Scientist: The target is a DUF4440 domain-containing protein from Alphaproteobacteria, and the binder is a two-helix minibinder of 65 residues.
Target sequence: MREDIEAVDREFEAAMKAGNALGLAGVYTTTGQALPPNAATVSGKEDIAAFWQGAIDMGVTGVELESVELEELGDTAIQVGHFTLKTADGSVADNGKYIVIWKQEDGAWKWHRDIWNSSNPVA
Starting binder sequence: MSPEERRLVENLERKAKEFFEALARLKAARASGSDESAELAEAERKQEEKIKAREALRNYLYPPQ

Predicted structure:
């Protein structure tokens, strides 16, 4: 479980670096949701791909995910982590924390619910 | 911006728009319950084109070592 979950986090990071929006959406379950700050919930792989493509188009070129806590509940897991988003010049565009609810789908661990927000103070 | 950089930027923007359109068609096919295999293949192809366009612009601006 833990090694598989780490591999999916690395897959998401690699997809971001590649600008691979379909790959980014691919880590979510078929009915997965992204819950970004200050925006509507994004449901389903096509809309999630479009969402992340929008971030890529605005200049995001990398993400680092660091797992802080993982609670294993059979075929479900709850992860708390930190993220860092980067732009092409290597500068940090944002950093913050997230919760991911994991589910198994077709024998693979996937992101079922993905919620995050910034740890930067409001300017 | 040089003329070549402008051409590469405009090409990338065009490929991004085409990819978003392919995603919309894929979503519609799935929602209607029709066979989505053609729409999925097109979305994959459009994404590959966009990735190549992005790499071309990056290599122009920051040539590989």
Where on the target does the binder sit?

Colleague: On a patch built from two stretches of the target. One runs from Met16 to Leu22, a helix end and the loop after it. The other is the helix carrying Glu46, Asp47, Ala49, Ala50, Gln53, Ile56 and Asp57, with Val60 and Thr61 just beyond. The patch mixes small greasy residues with acidic ones. In the starting binder, helix 1 lays Phe19, Phe20, Leu23 and Leu26 on it, while Lys27 and Arg30 form salt bridges with the target's Asp47 and Glu46. On helix 2, Gln47 hydrogen-bonds around the target's Asn20, Ala21 and Leu22, Lys50 reaches Gln53 and Asp57, and Ile51 covers Gly19. All of these structures, and every gain or loss in binding we discuss, are a computer model's predictions; none has been observed in an experiment.

Scientist: The starting design is the first template, then. Round one puts arginine in place of Lys27, on helix 1. What happens?

Colleague: It ranks worse, so the template stays as it is. Lys27 lies along the target's Glu46 and Asp47 and pairs with Asp47. Arginine keeps the positive charge, but the model can't place it with confidence. Charge alone is apparently not enough here; arginine's larger head group may suit the spot less well.

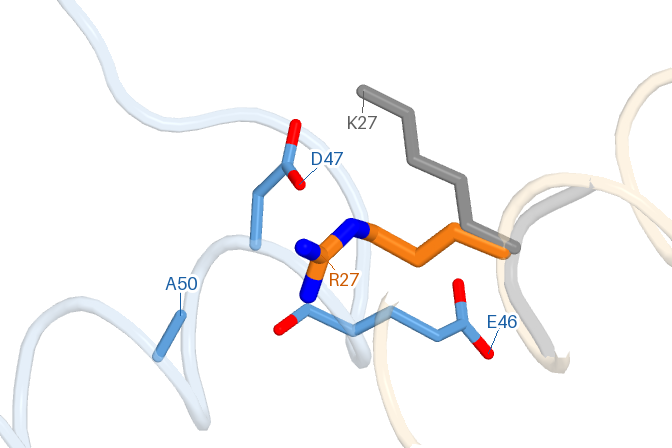
Close-up of arginine in place of Lys27, laid onto the earlier design's pose, with the old side chain gray, the new one orange and the target's Glu46, Asp47 and Ala50 blue. In every panel, a dashed line is a polar contact in that particular model; the text follows the consensus of the predictions, so the two can differ.

Scientist: Next is lysine in place of Phe20, also on helix 1, still on the starting design. Does swapping an aromatic for a charge matter?

Colleague: The mutation is predicted to bind far more tightly, and it becomes the template. Phe20 rests on the target's Ala50 and Gln53, and Lys20 gives that up without holding any steady contact of its own. The contacts therefore don't explain the gain. A positive charge near the target's acidic residues may help, but that is only an inference.

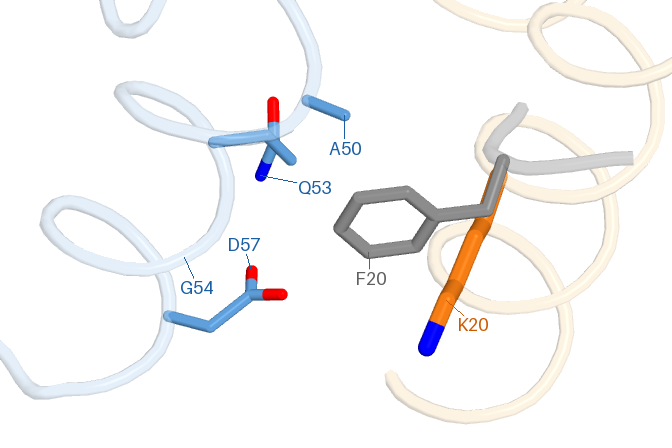
Close-up of lysine in place of Phe20, with the target's Ala50, Gln53, Gly54 and Asp57.

Scientist: With Lys20 in the template, round three places phenylalanine at Lys50, on helix 2. What does the model say?

Colleague: This one is far superior by the score, and it is carried forward. Lys50 lies against the target's Gln53; Phe50 keeps that contact and adds Ile56, a greasy neighbor that an aromatic ring plausibly suits better. Other contacts change too. Lys20 now packs against Gln53 and forms a salt bridge with Asp57, and the binder's Arg54 hydrogen-bonds to the backbone of the target's Lys17. Glu44 loses most of its contact with Leu22.

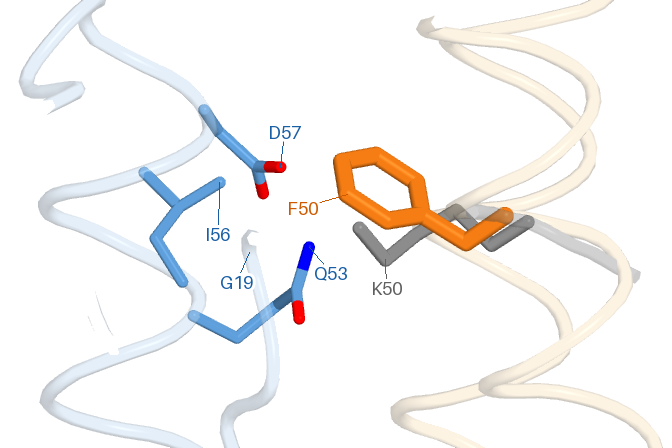
Close-up of phenylalanine in place of Lys50, with the target's Gly19, Gln53, Ile56 and Asp57.

Scientist: The template now has Lys20 and Phe50. How does it take tryptophan in place of Ala16, near the start of the helix 1 contact surface?

Colleague: Tryptophan is predicted to weaken binding by a wide margin, and the template is kept. Ala16 only grazes the target's Gln53 and Asp57. The model finds no reliable position for the new side chain, perhaps because so large a group is hard to fit where a very small one sat.

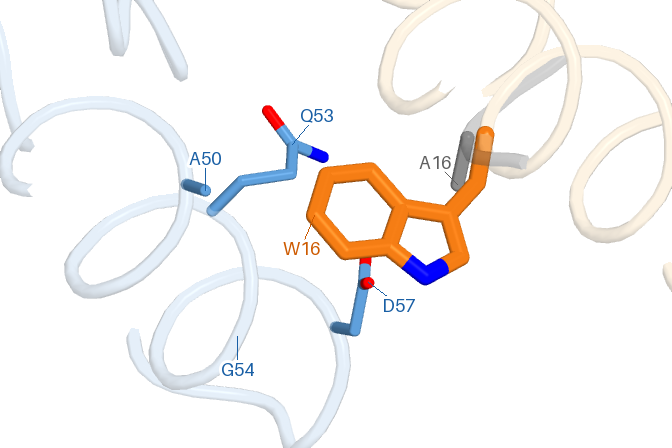
Close-up of tryptophan in place of Ala16, laid onto the earlier design's pose, with the target's Ala50, Gln53, Gly54 and Asp57.

Scientist: What about aspartate in place of Glu44, on helix 2? The charge is the same and the side chain is shorter.

Colleague: It ranks far lower, leaving the template unchanged. Glu44 makes only light contact with the target's Leu22, and the aspartate can't be placed confidently. So slight a contact doesn't account for so large a loss.

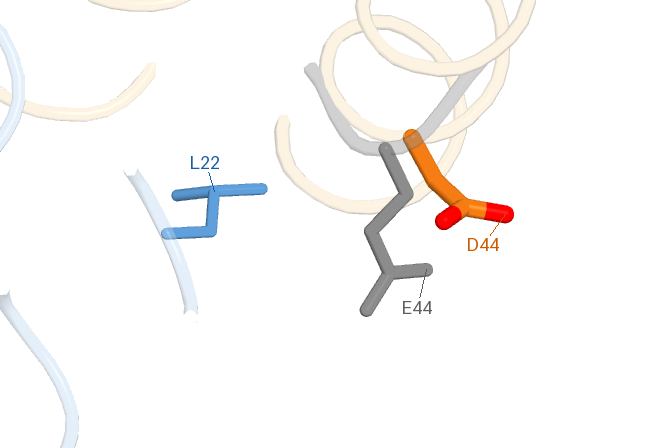
Close-up of aspartate in place of Glu44, laid onto the earlier design's pose, with the target's Leu22.

Scientist: Right beside it, round six tries threonine in place of Ala43. Is that small change tolerated?

Colleague: Not by the model: it is far inferior by the score, and the template stands. Ala43 also just brushes the target's Leu22, and threonine has no dependable modelled position. Its extra bulk and polarity may be unwelcome next to a greasy residue, though the contacts themselves say little.

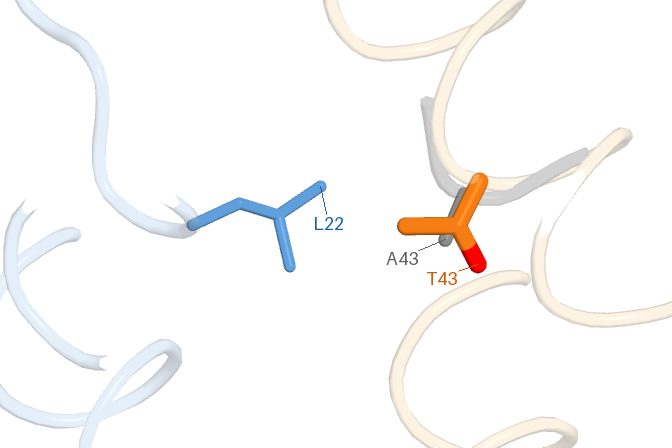
Close-up of threonine in place of Ala43, laid onto the earlier design's pose, with the target's Leu22.

Scientist: Back to position 20, where the template has lysine. What does glutamine do there?

Colleague: It is predicted to bind far more weakly, so Lys20 stays. In this template Lys20 packs on the target's Gln53 and pairs with Asp57. Gln20 shifts its contact to Ala50 and, being uncharged, can't form the salt bridge. That missing charge is a likely reason for the drop.

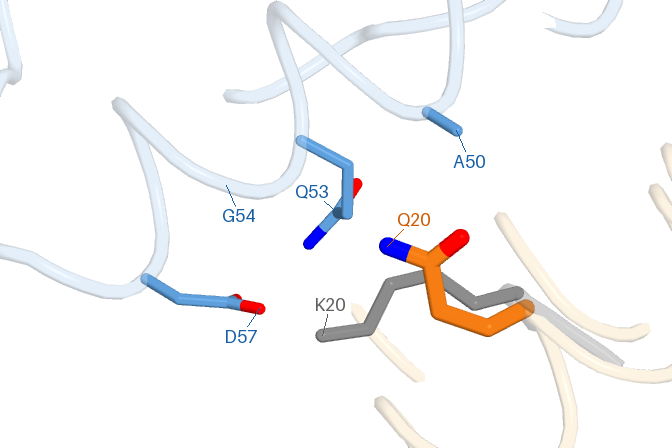
Close-up of glutamine in place of Lys20, with the target's Ala50, Gln53, Gly54 and Asp57.

Scientist: Round eight returns to Glu44 with glutamine, which has nearly the same size but no charge. Where does that land?

Colleague: Far below the template in rank, and the template is retained. Again the original residue has only a faint contact with the target's Leu22, and the replacement has no trustworthy pose. Shortening the side chain and removing its charge both score badly here, but the interface contacts don't show why.

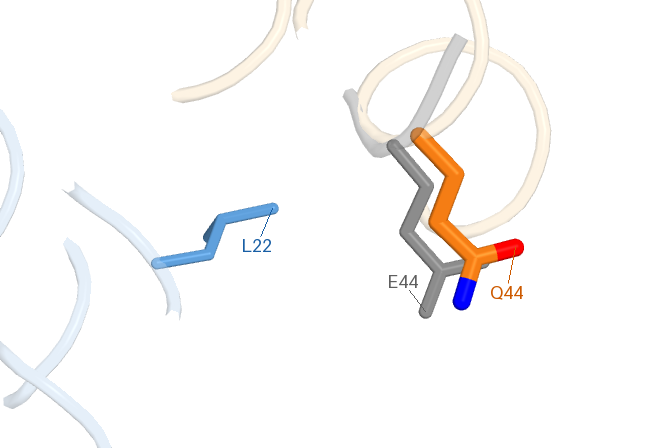
Close-up of glutamine in place of Glu44, laid onto the earlier design's pose, with the target's Leu22.

Scientist: Arginine in place of Lys27 comes up again, this time with Lys20 and Phe50 present. Does the new background change the answer?

Colleague: The direction is the same and the penalty larger: it ranks far worse than this template, which is kept. Lys27 still lies on the target's Glu46 and Asp47, with its salt bridge to Asp47, and arginine still can't be placed reliably. In both backgrounds, the model prefers lysine to the bulkier side chain of equal charge.

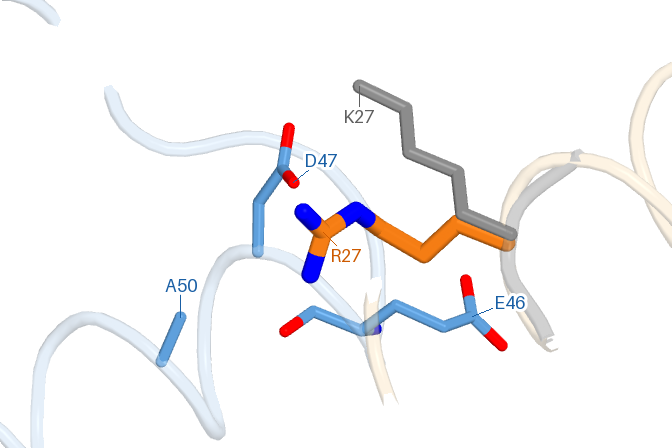
Close-up of arginine in place of Lys27 in the newer template, laid onto the earlier design's pose, with the target's Glu46, Asp47 and Ala50.

Scientist: Position 16 again, now with aspartate in place of Ala16. What does an acid do there?

Colleague: It is predicted to weaken binding greatly, so alanine remains in the template. Asp16 has no lasting contact with the target, the whole pose shifts, and Arg54 loses its hydrogen bonds to the backbone of the target's Lys17 and Ala18. Repulsion between the new negative charge and the nearby Asp57 is a plausible cause.

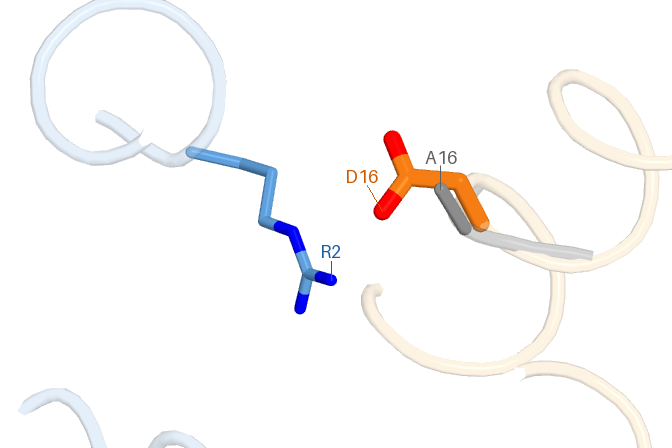
Close-up of aspartate in place of Ala16, with the old binder laid onto the new pose and the target's Arg2 drawn.

Scientist: Arg54, on helix 2, is next in its own right. How does methionine in its place do?

Colleague: It is far inferior by the score, and the template doesn't change. Arg54 hydrogen-bonds to the backbone of the target's Lys17 and Ala18. Methionine is uncharged and can't replace those bonds in kind, which probably hurts; the model has no confident position for it.

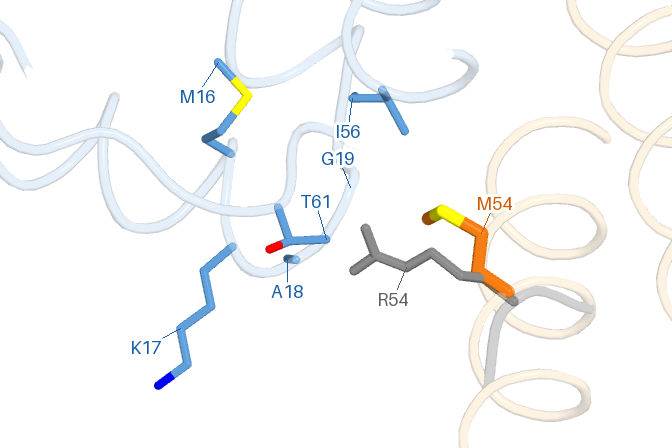
Close-up of methionine in place of Arg54, laid onto the earlier design's pose, with the target's Met16, Lys17, Ala18, Gly19, Ile56 and Thr61.

Scientist: And leucine in place of Gln47, in the middle of the helix 2 contacts?

Colleague: Leucine ranks far lower, so Gln47 is kept. Gln47 hydrogen-bonds to the target's Asn20 and to the backbone of Ala21 and Leu22, while also packing on Asn20 and Leu22. A leucine side chain can offer grease but no hydrogen bonds, a likely handicap, and its placement is uncertain.

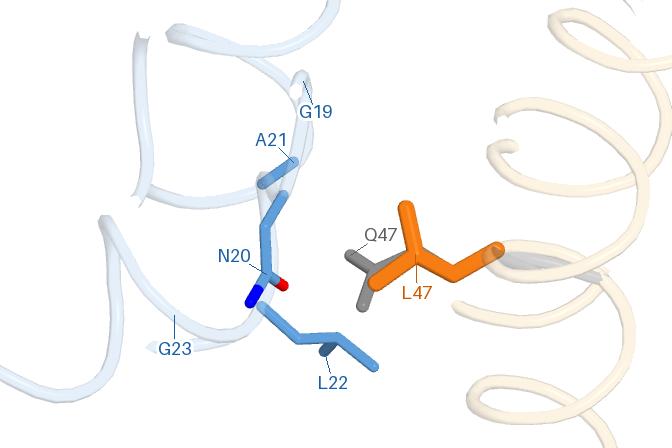
Close-up of leucine in place of Gln47, laid onto the earlier design's pose, with the target's Gly19, Asn20, Ala21, Leu22 and Gly23.

Scientist: Round thirteen tries serine in place of Ala16. It is small like alanine, but polar. What is the verdict?

Colleague: Serine is predicted to strengthen binding, plainly though not as dramatically as the mutations at 20 and 50, and it joins the template. Where Ala16 only grazes the target's Gln53 and Asp57, Ser16 hydrogen-bonds to Asp57. A small, neutral, polar side chain seems to suit this spot beside an acid.

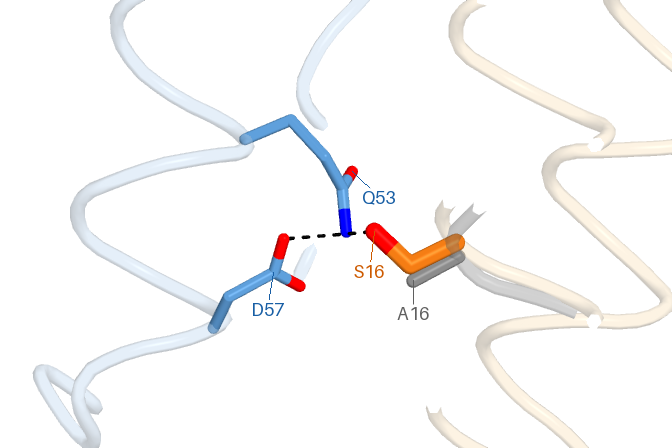
Close-up of serine in place of Ala16, with the target's Gln53 and Asp57.

Scientist: With Ser16, Lys20 and Phe50 in the template, what does tyrosine do in place of Phe19, on helix 1?

Colleague: It is predicted to bind far more weakly, and the template holds. Phe19 packs against the target's Ala21, Leu22 and Gln53. Tyrosine is the same ring with an added hydroxyl, and the model can't settle it. The extra polar group may sit badly in this largely greasy contact.

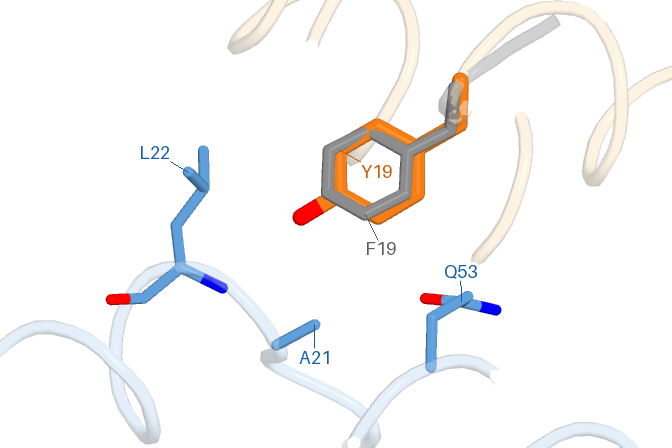
Close-up of tyrosine in place of Phe19, laid onto the earlier design's pose, with the target's Ala21, Leu22 and Gln53.

Scientist: Can lysine stand in for Arg54, since it keeps the positive charge?

Colleague: It ranks worse, so arginine stays. The hydrogen bonds to the backbone of the target's Lys17 and Ala18 disappear, and Lys54 only skims Gly19, Ile56 and Thr61. Keeping the charge doesn't make up for those bonds, it seems.

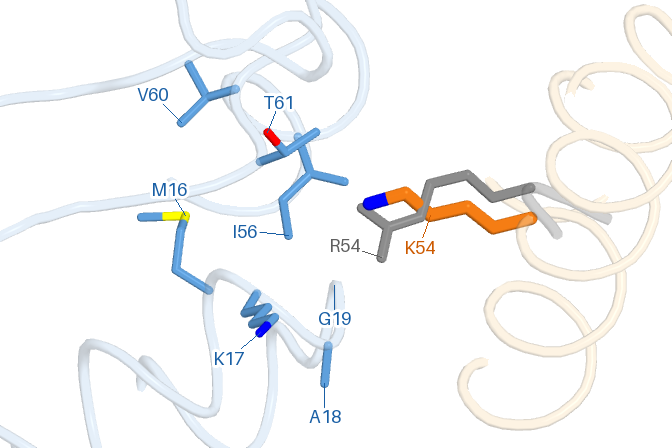
Close-up of lysine in place of Arg54, with the target's Met16, Lys17, Ala18, Gly19, Ile56, Val60 and Thr61.

Scientist: Round sixteen swaps one aromatic for a larger one: tryptophan in place of Phe50. How does it fare?

Colleague: It is far inferior by the score, and Phe50 remains. Phenylalanine packs on the target's Gln53 and Ile56; tryptophan leaves both and leans on Ala50 instead, while the binder's Ile51 loses its contact with Gly19. The larger ring system may simply be too big for the place phenylalanine occupies.

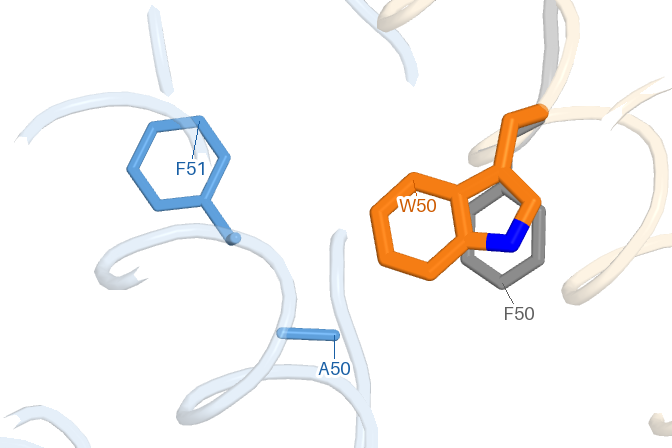
Close-up of tryptophan in place of Phe50, with the old binder laid onto the new pose and the target's Ala50 and Phe51.

Scientist: And phenylalanine in place of Arg30, toward the far end of the helix 1 contacts?

Colleague: It is predicted to weaken binding strongly, so the template keeps Arg30. Arg30 packs on the target's Glu46 and forms a salt bridge with it. Phenylalanine has no charge to offer that acid, which probably costs binding, and its modelled position is unreliable.

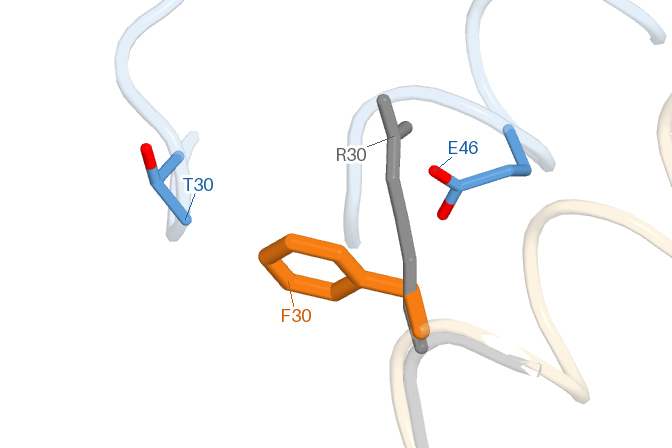
Close-up of phenylalanine in place of Arg30, laid onto the earlier design's pose, with the target's Thr30 and Glu46.

Scientist: Which design is best overall, then?

Colleague: The one with serine at 16, lysine at 20 and phenylalanine at 50. It ranks far better than the starting design, and its interface is modelled with confidence.
Final binder sequence: MSPEERRLVENLERKSKEFKEALARLKAARASGSDESAELAEAERKQEEFIKAREALRNYLYPPQ

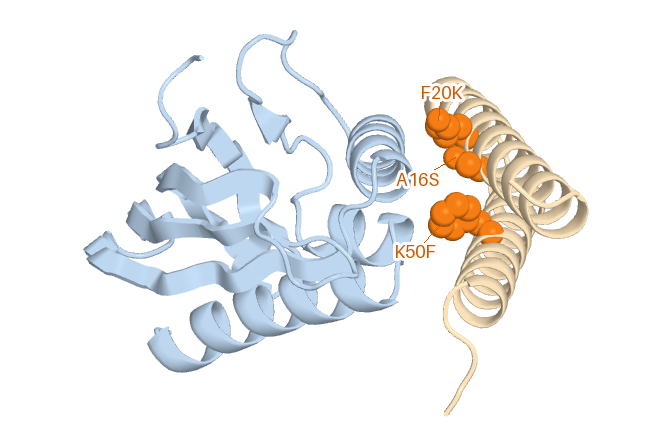
The whole final complex, with the target pale blue, the binder pale orange and the side chains that differ from the start shown as orange spheres.

Scientist: What does this target want from a binder?

Colleague: The predictions favor matching its mix of acids and small greasy surfaces position by position. Against the acids, they favor lysine at 27 for Asp47, arginine at 30 for Glu46, and lysine at 20 near Asp57. Charge isn't the whole story: arginine does worse than lysine at 27, and lysine does worse than arginine at 54, where hydrogen bonds to the target's backbone seem to matter. The benefit of Lys20 also appears before its salt bridge does, so that bridge can't be the full explanation.

For the greasy parts, they favor phenylalanine at 19, against Ala21 and Leu22, and at 50, against Gln53 and Ile56. Leu23, Leu26 and Ile51 add greasy contacts in the final model, but no round tests them. Gln47 is worth keeping for its hydrogen bonds around Asn20 to Leu22, and position 16 favors something small and neutral, with serine ahead of alanine.

What to avoid, by the same predictions, is an acid or a bulky aromatic at 16, a hydroxyl on the ring at 19, a wider ring at 50, and uncharged side chains at 20, 30 or 54. Ala43 and Glu44 are best left alone too, even though their light contacts don't tell us why.